# A nanobody interface on the clock protein KaiB

## The starting design and its site

The starting design was a nanobody of 120 residues, modelled against a largely hydrophobic surface of KaiB, a bacterial circadian clock protein. All structures described here were predictions, and every effect on binding was computed from them rather than measured.

KaiB sequence: MNHDFVRLRLYVAGDSPNSQQARKNLQAFCEKHLVGCHVLEIVDVLLSLEQALEDGILMTPALVILSASPLRTVIGTLSDPQVVLNALQLAGIER

Starting nanobody: QVQLQESGGGSVQAGGSLRLSCVASGSISNILGTDWYRQAPGKQRELVAGIRSDGRTKYGDFVKGRFTISRDNAKNTVYLQMDSLKPEDTAVYYCAAIQLLPGDRLNYYWGHGTQVTVSS

The predicted pose of the binder on its target:
């Protein structure tokens, strides 16, 4: 099976409860579904406001699939891994 | 809603100083950070300085130690002290803020701008 390398960015707002939950859920997702084929960047909007503005981030947590063209964003805590799997499939990313 | 009002702009000779103020009013709880941007005619808007609710600051590369951002929480005011001004600092200076709302929503607010003119 051909697995593409996936670049992901998660925008968070400090240590807010939903941001903490999204960090946990995304890390678990990557360990289960993307072992050895992902790069994950965490961006805290409190530290990188300019980047959040450029990317049009209106809610946190927000997962951006950087490997997608056009970019795809998943909002929320990522508690249902099928939501992330569906977003990867819609982006044409084989995992 | 948050309203931002800039003041303190004006004309000054090169080498001079100005202090800009950004006063926030309205529903100002949970403002996570306040930035200063500037835009000269025909140029893209660029970051000058930012200050976060935890006190962390950031400056654009062109600042090179000449400007200082600070905050007075009692007055809901963010200041930009501009020293050693150069003609290339001539621009409209805008204050901007980011607010975290319930449900982890982000609102961005912009002031109307204040003109800074630095003559040779």

Numbering is sequential along each chain and follows no antibody scheme. CDR3 supplied most of the interface: binder D104 and L106 formed backbone hydrogen bonds with KaiB T60 and L58, while I98 and Y108 rested on KaiB L49. Binder L32 in CDR1 and R52 in CDR2 both leaned on KaiB L46. Each step edited the incumbent, meaning the best design so far.

## The loops around KaiB L46 and L49

The first step, I98L/L106F, changed the isoleucine on KaiB L49 and the leucine lying against KaiB V45, L58 and T60. Predicted affinity fell, and the starting design was kept. The variant could not be placed reliably, so a poor fit of the reshaped hydrophobic side chains is only a conjecture.

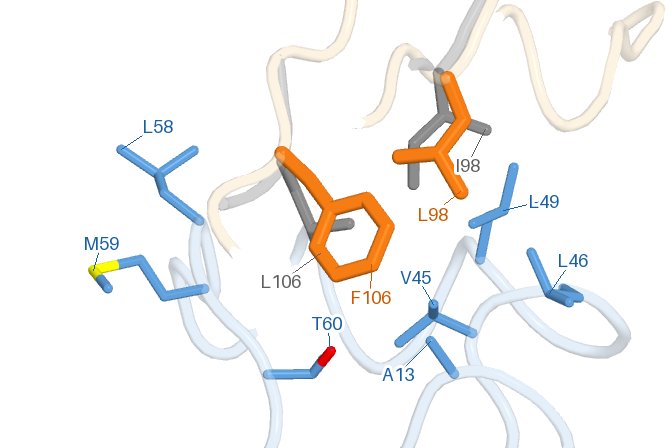
I98L/L106F beside KaiB V45, L49, L58 and T60, with old side chains in gray, new ones in orange and target residues in blue. These views use one predicted model apiece and draw its polar contacts as dashes; the text counts only contacts that most of the models share.

L32R/K58G put a charge in place of the leucine touching KaiB L46 and removed a CDR2 lysine that had no stable contact. The pair was predicted to be harmful and was dropped. No dependable pose emerged; arginine may have suited the nonpolar L46 poorly, or glycine may have loosened CDR2.

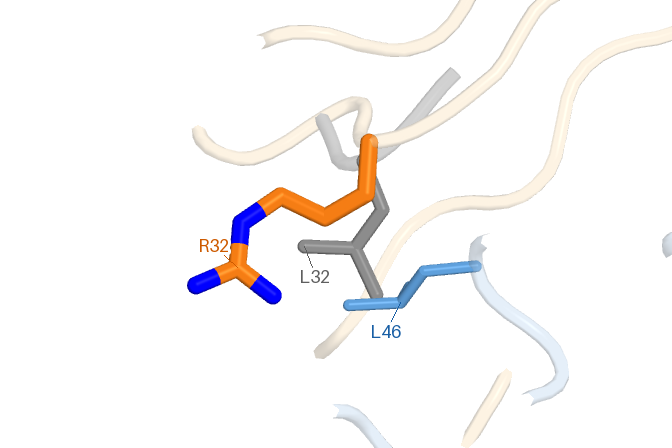
Binder L32R next to KaiB L46.

L32V/G103Y shortened the same leucine and added a ring at a CDR3 glycine that grazed KaiB M59. The modelled interaction was essentially unchanged, and the starting design remained the incumbent. V32 still met KaiB L46 and Y103 only brushed M59, so the ring apparently found little new surface to cover.

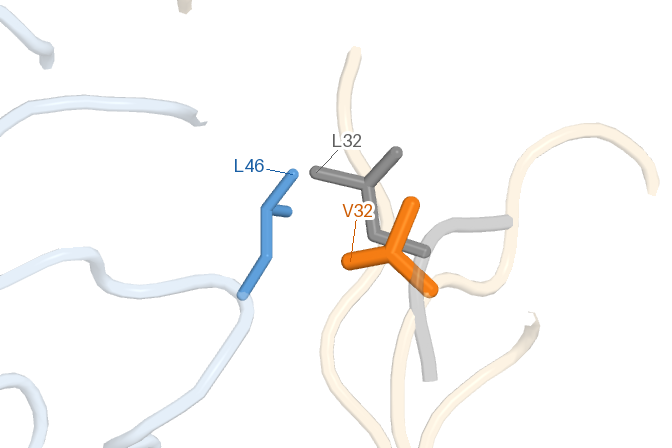
Binder L32V next to KaiB L46.

In G33V/R52D, a CDR1 glycine without a regular partner acquired a side chain, and the arginine on KaiB L46 became a short acid. The result was a large predicted gain, and the variant became the incumbent. V33 now packed against L46, whereas D52 held no steady contact. Elsewhere, binder R45 formed a salt bridge with KaiB E50, K58 bonded to the backbone of KaiB L46 and A96 reached KaiB L49, although L106 left KaiB T60. Valine plausibly offered L46 a better nonpolar partner, but the two edits were not tested apart.

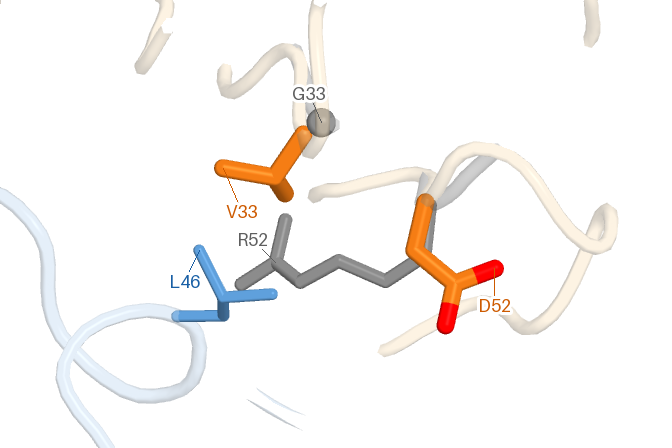
G33V/R52D around KaiB L46, with the old binder laid onto the new pose.

L32G/I98V trimmed the leucine on KaiB L46 and the isoleucine that by then touched KaiB V45 and L49. Predicted affinity rose, and both edits were carried forward. G32 scarcely reached L46, but V98 added it to the earlier contacts. Binder V33 gained a backbone-to-backbone hydrogen bond with L46 and packing against KaiB L47 and L49, while the recent R45 and K58 bonds lapsed. The smaller residues may have let CDR1 settle closer to the target.

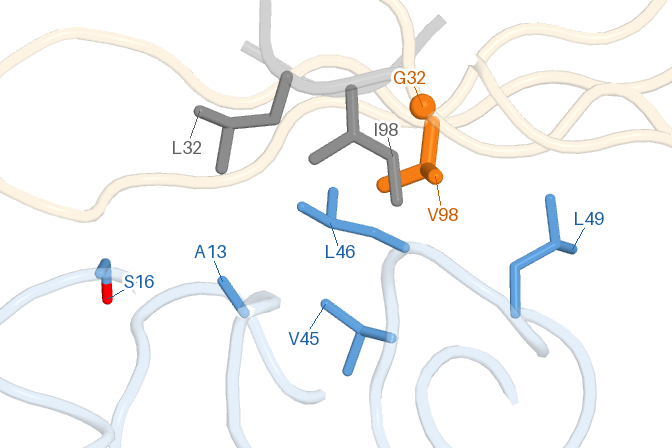
L32G/I98V near KaiB V45, L46 and L49.

## The flanks of the site

D104I/Y108W replaced the aspartate that hydrogen-bonded to KaiB N18 and T60, together with the tyrosine that covered KaiB L49 and L53 and bonded to the I57 backbone. The modelled interaction became much weaker, and the incumbent stood. There was no trustworthy pose to inspect, but isoleucine cannot form side-chain hydrogen bonds and tryptophan lacks the tyrosine hydroxyl, so either could have been responsible.

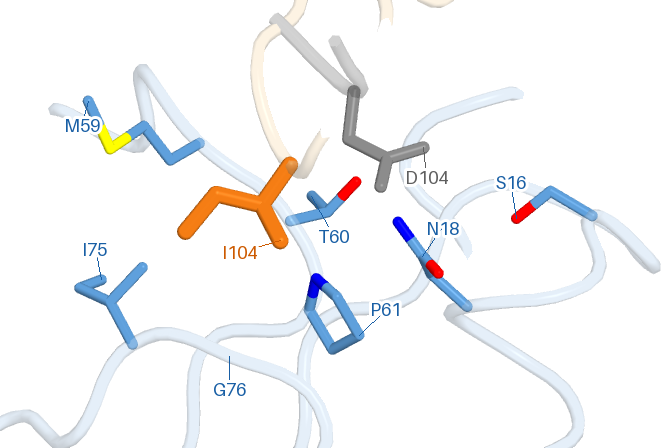
D104I among KaiB S16, N18, M59 and T60.

Next, G32R/K58L altered two marginal residues, the glycine skirting KaiB L46 and the lysine skirting KaiB L47 and S48. A large predicted loss ruled the pair out, and its placement was uncertain. Arginine may have crowded CDR1, although both of its appearances at position 32 coincided with removal of binder K58, leaving the cause open.

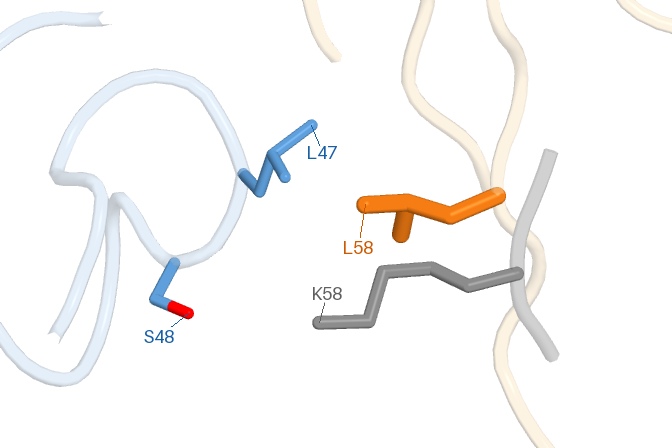
Binder K58L beside KaiB L47 and S48.

## The hydrophobic centre and its neighbours

V33W/R105W introduced tryptophan for the valine on KaiB L46, L47 and L49 and for the arginine on KaiB M59. This was predicted to be very damaging and was not retained. W105 touched both L58 and M59 of the target. W33 still bonded to the L46 backbone, but gave up the main-chain pairing and the L49 contact, and binder L100 came away from L46. The indole was probably too bulky for the space that valine had filled.

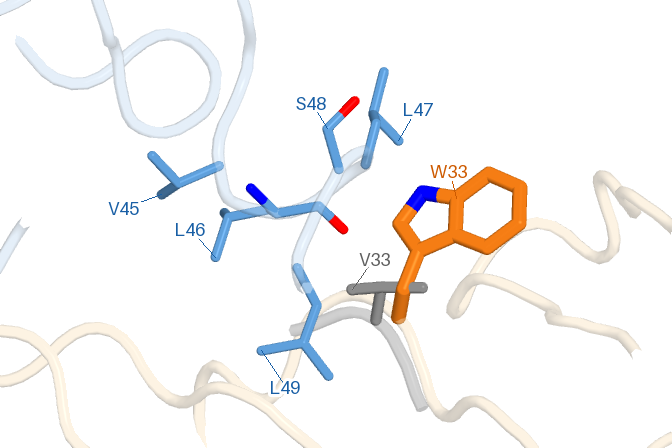
V33W against the KaiB stretch from V45 to L49.

V98I/L100I restored isoleucine at the position contacting KaiB V45, L46 and L49, and moved the branch point of the leucine on KaiB A13 and L46. The edits were predicted to be tolerated, with no advantage to displace the incumbent. I98 kept the same partners, while I100 retained only L46. Binder V33 lost its backbone bond and its contacts with KaiB L47 and L49, but the bonds from binder R45 and K58 returned, perhaps in compensation.

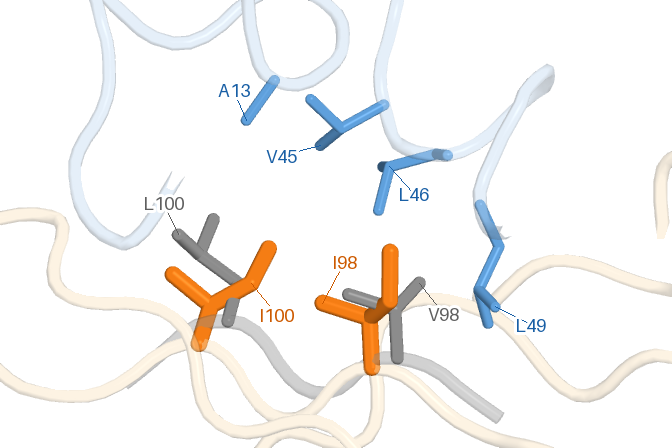
V98I/L100I with KaiB A13, V45, L46 and L49.

With L100V/R105Y, the leucine on KaiB A13 and L46 was shortened and the arginine on KaiB M59 became aromatic. The modelled interaction weakened, so neither edit was kept. Y105 stayed on M59, but V100 lost A13 and hardly reached L46. Contacts elsewhere shifted just as in the preceding, neutral step, which suggests that the shorter reach of valine mattered, though it does not clear the tyrosine.

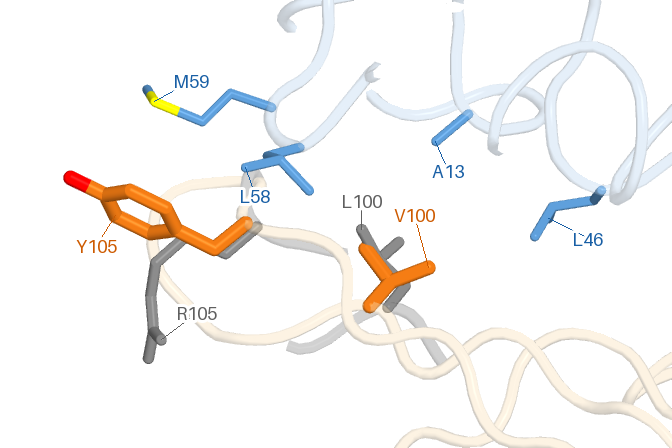
L100V/R105Y with KaiB A13, L46, L58 and M59.

G32N/L106F enlarged the glycine near KaiB L46 and the leucine seated among KaiB V45, I57, L58 and T60. Predicted affinity fell sharply, leaving the incumbent in place. F106 preserved the contacts of leucine, whereas N32 found no lasting partner and neighbouring V33 lost its backbone bond and part of its packing. Asparagine may have disturbed CDR1, or phenylalanine, also present in the first step, may have shifted the whole binder.

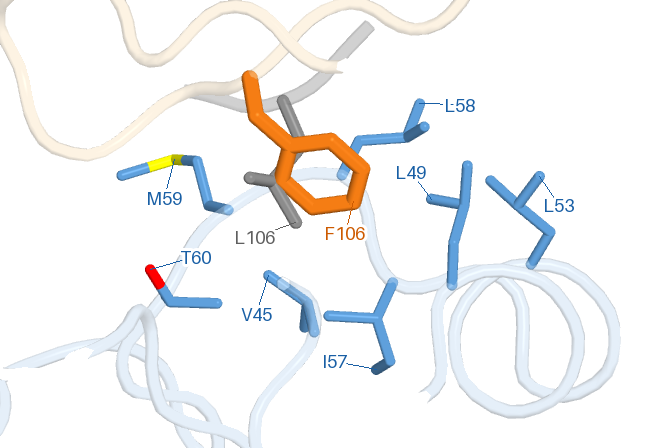
L106F among KaiB V45, I57, L58 and T60.

D52Y/A97Y placed tyrosines at the aspartate, which now rested on KaiB L47, and at an alanine on the fringe of KaiB L49. The predicted loss was large, and the variant was discarded. Y52 lay on KaiB L46 instead, Y97 made no consistent contact, and binder V33 again lost its backbone bond and its hold on L47 and L49. One or both rings probably displaced CDR1 while offering little in return.

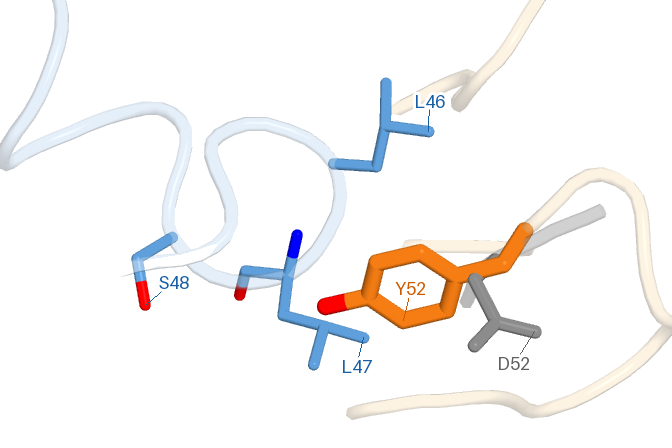
Binder D52Y beside KaiB L46, L47 and S48.

V98F/L106W brought aromatic rings to the valine on KaiB V45, L46 and L49 and to the leucine on KaiB V45, I57, L58 and T60. The combination was predicted to be severely harmful, and the incumbent was retained. No credible arrangement of the complex was obtained. Overfilling is a reasonable inference, since both original side chains already converged on V45.

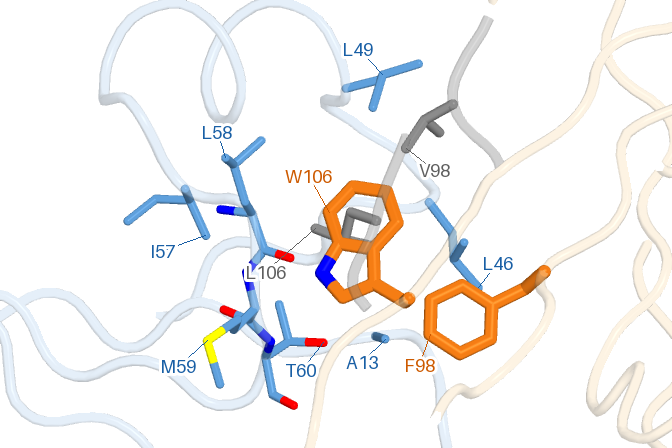
V98F/L106W with KaiB L46, L49, I57, L58 and T60.

## The polar edge at KaiB N18 and the adjoining nonpolar surface

S53P/D104E changed a CDR2 serine with no settled contact and lengthened the aspartate bonded to KaiB N18 and the T60 backbone. The modelled interaction grew stronger, making this variant the incumbent. P53 only skimmed KaiB L46 and L47. E104 kept the backbone pairing, packed against KaiB S16, N18 and T60, and hydrogen-bonded to the backbone of N18 and S19 and the side chains of S19 and T60. The extra methylene probably carried the carboxylate to the start of a helix, where free backbone NH groups favor a negative charge. A contribution from proline cannot be excluded.

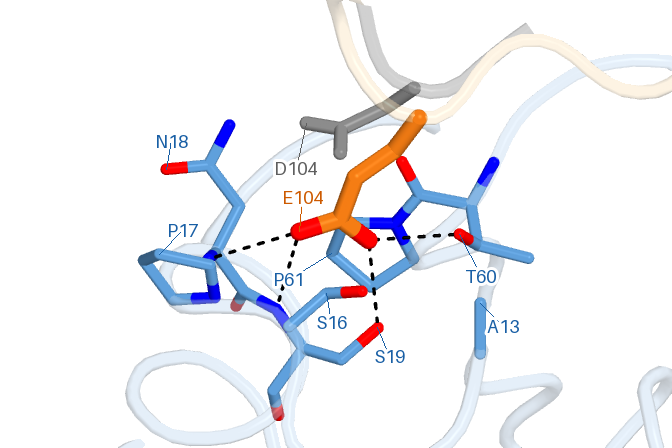
D104E with KaiB S16, N18, S19 and T60.

G32P/A96I exchanged two small residues in glancing contact with KaiB L46 and L49, respectively. Predicted affinity dropped steeply, and the edits were set aside. I96 reached KaiB L53, but P32 had no stable partner, and binder V33 lost its backbone bond and its packing against KaiB L47 and S48. Proline may have forbidden a backbone shape open to glycine, although the added bulk at position 96 could also have moved the binder.

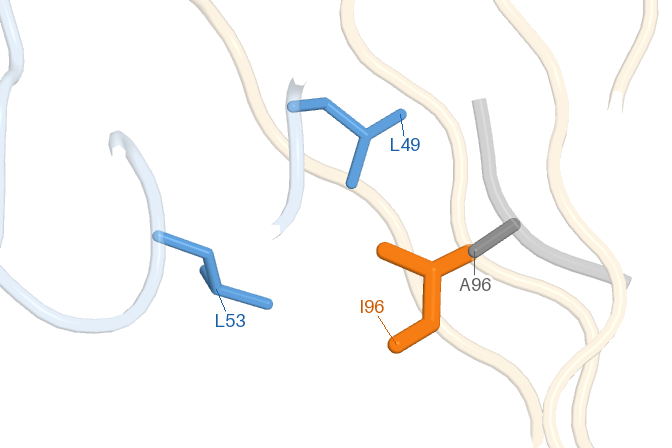
A96I beside KaiB L49 and L53.

P53I/L106K replaced the proline bordering KaiB L46 and L47 and put a charge at the leucine enclosed by KaiB V45, I57, L58 and T60. The step brought a large predicted loss and was not adopted. Without a reliable pose the explanation remains tentative, but burying a lysine amine among mostly nonpolar groups is usually costly.

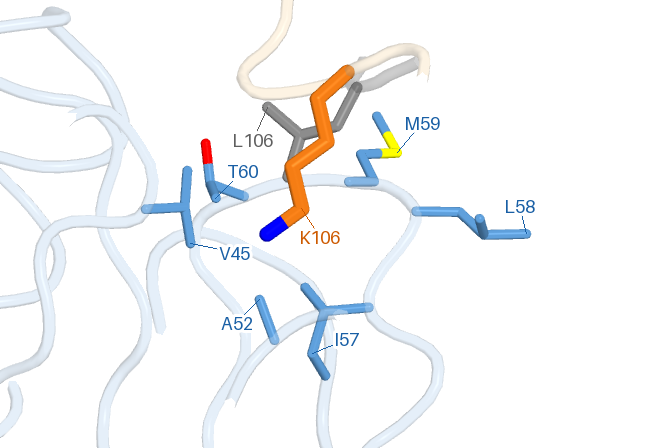
L106K among KaiB V45, I57, L58 and T60, with the variant laid onto the earlier design's pose.

E104Q/Y108I neutralized the glutamate bonded to KaiB N18, S19 and T60, and removed the tyrosine that touched KaiB L53 and bonded to the I57 backbone. The modelled interaction was far weaker, and the incumbent held. Q104 kept the T60 backbone pairing and bonded to KaiB S16, but lost the other hydrogen bonds of glutamate. I108 packed against KaiB L49 and L53 with no bond to I57. The missing polar contacts at either position, or both, probably accounted for the result.

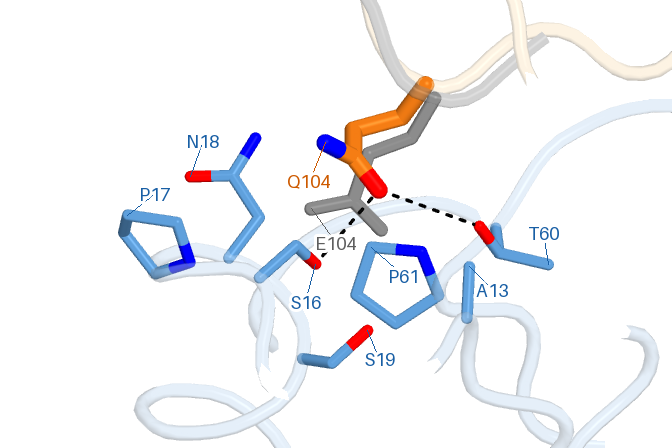
E104Q with KaiB S16, N18, S19 and T60.

## The interface as a whole

The best design overall carried L32G/G33V/R52D/S53P/I98V/D104E. Its interface was modelled with confidence, and its predicted affinity was far above that of the starting design.

Final nanobody: QVQLQESGGGSVQAGGSLRLSCVASGSISNIGVTDWYRQAPGKQRELVAGIDPDGRTKYGDFVKGRFTISRDNAKNTVYLQMDSLKPEDTAVYYCAAVQLLPGERLNYYWGHGTQVTVSS

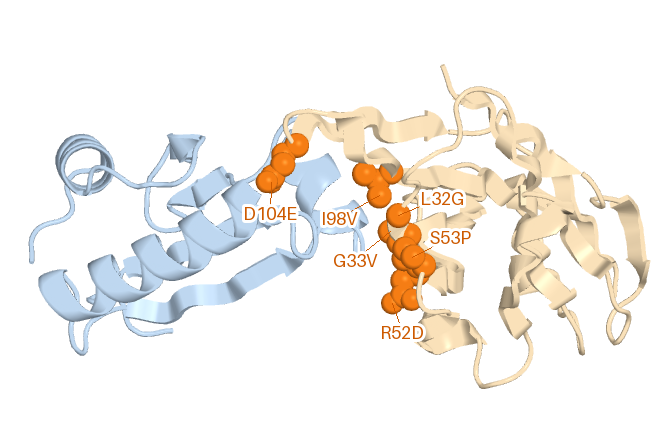
The whole final complex, with KaiB in pale blue, the binder in pale orange and side chains that differ from the start as orange spheres.

The predictions favor a binder that covers KaiB V45 to L49 with modest aliphatic side chains. Binder V33 packs along this stretch and pairs with the L46 backbone, with a flexible glycine before it. Valine or isoleucine suits position 98, and leucine at 100 spans KaiB A13 and L46. In the final model, binder D35, Y37, D52 and W110 complete the cover over KaiB L47, L49, E50 and L53.

Along KaiB I57 to T60, the preference is for leucine at binder position 106, combining nonpolar packing with a backbone bond, and for tyrosine at 108, which both packs and hydrogen-bonds. Position 104 appears best served by glutamate, an acid long enough to reach the backbone of KaiB N18 and S19.

The predictions disfavor aromatic bulk at binder positions 33, 52, 97, 98 and 106, a charge at 106, arginine, asparagine or proline at 32, a shorter residue at 100, and loss of the acid at 104 or the tyrosine at 108. Because the edits came in pairs, each of these preferences is an inference, but together they favor close fit and well-placed hydrogen bonds over larger side chains.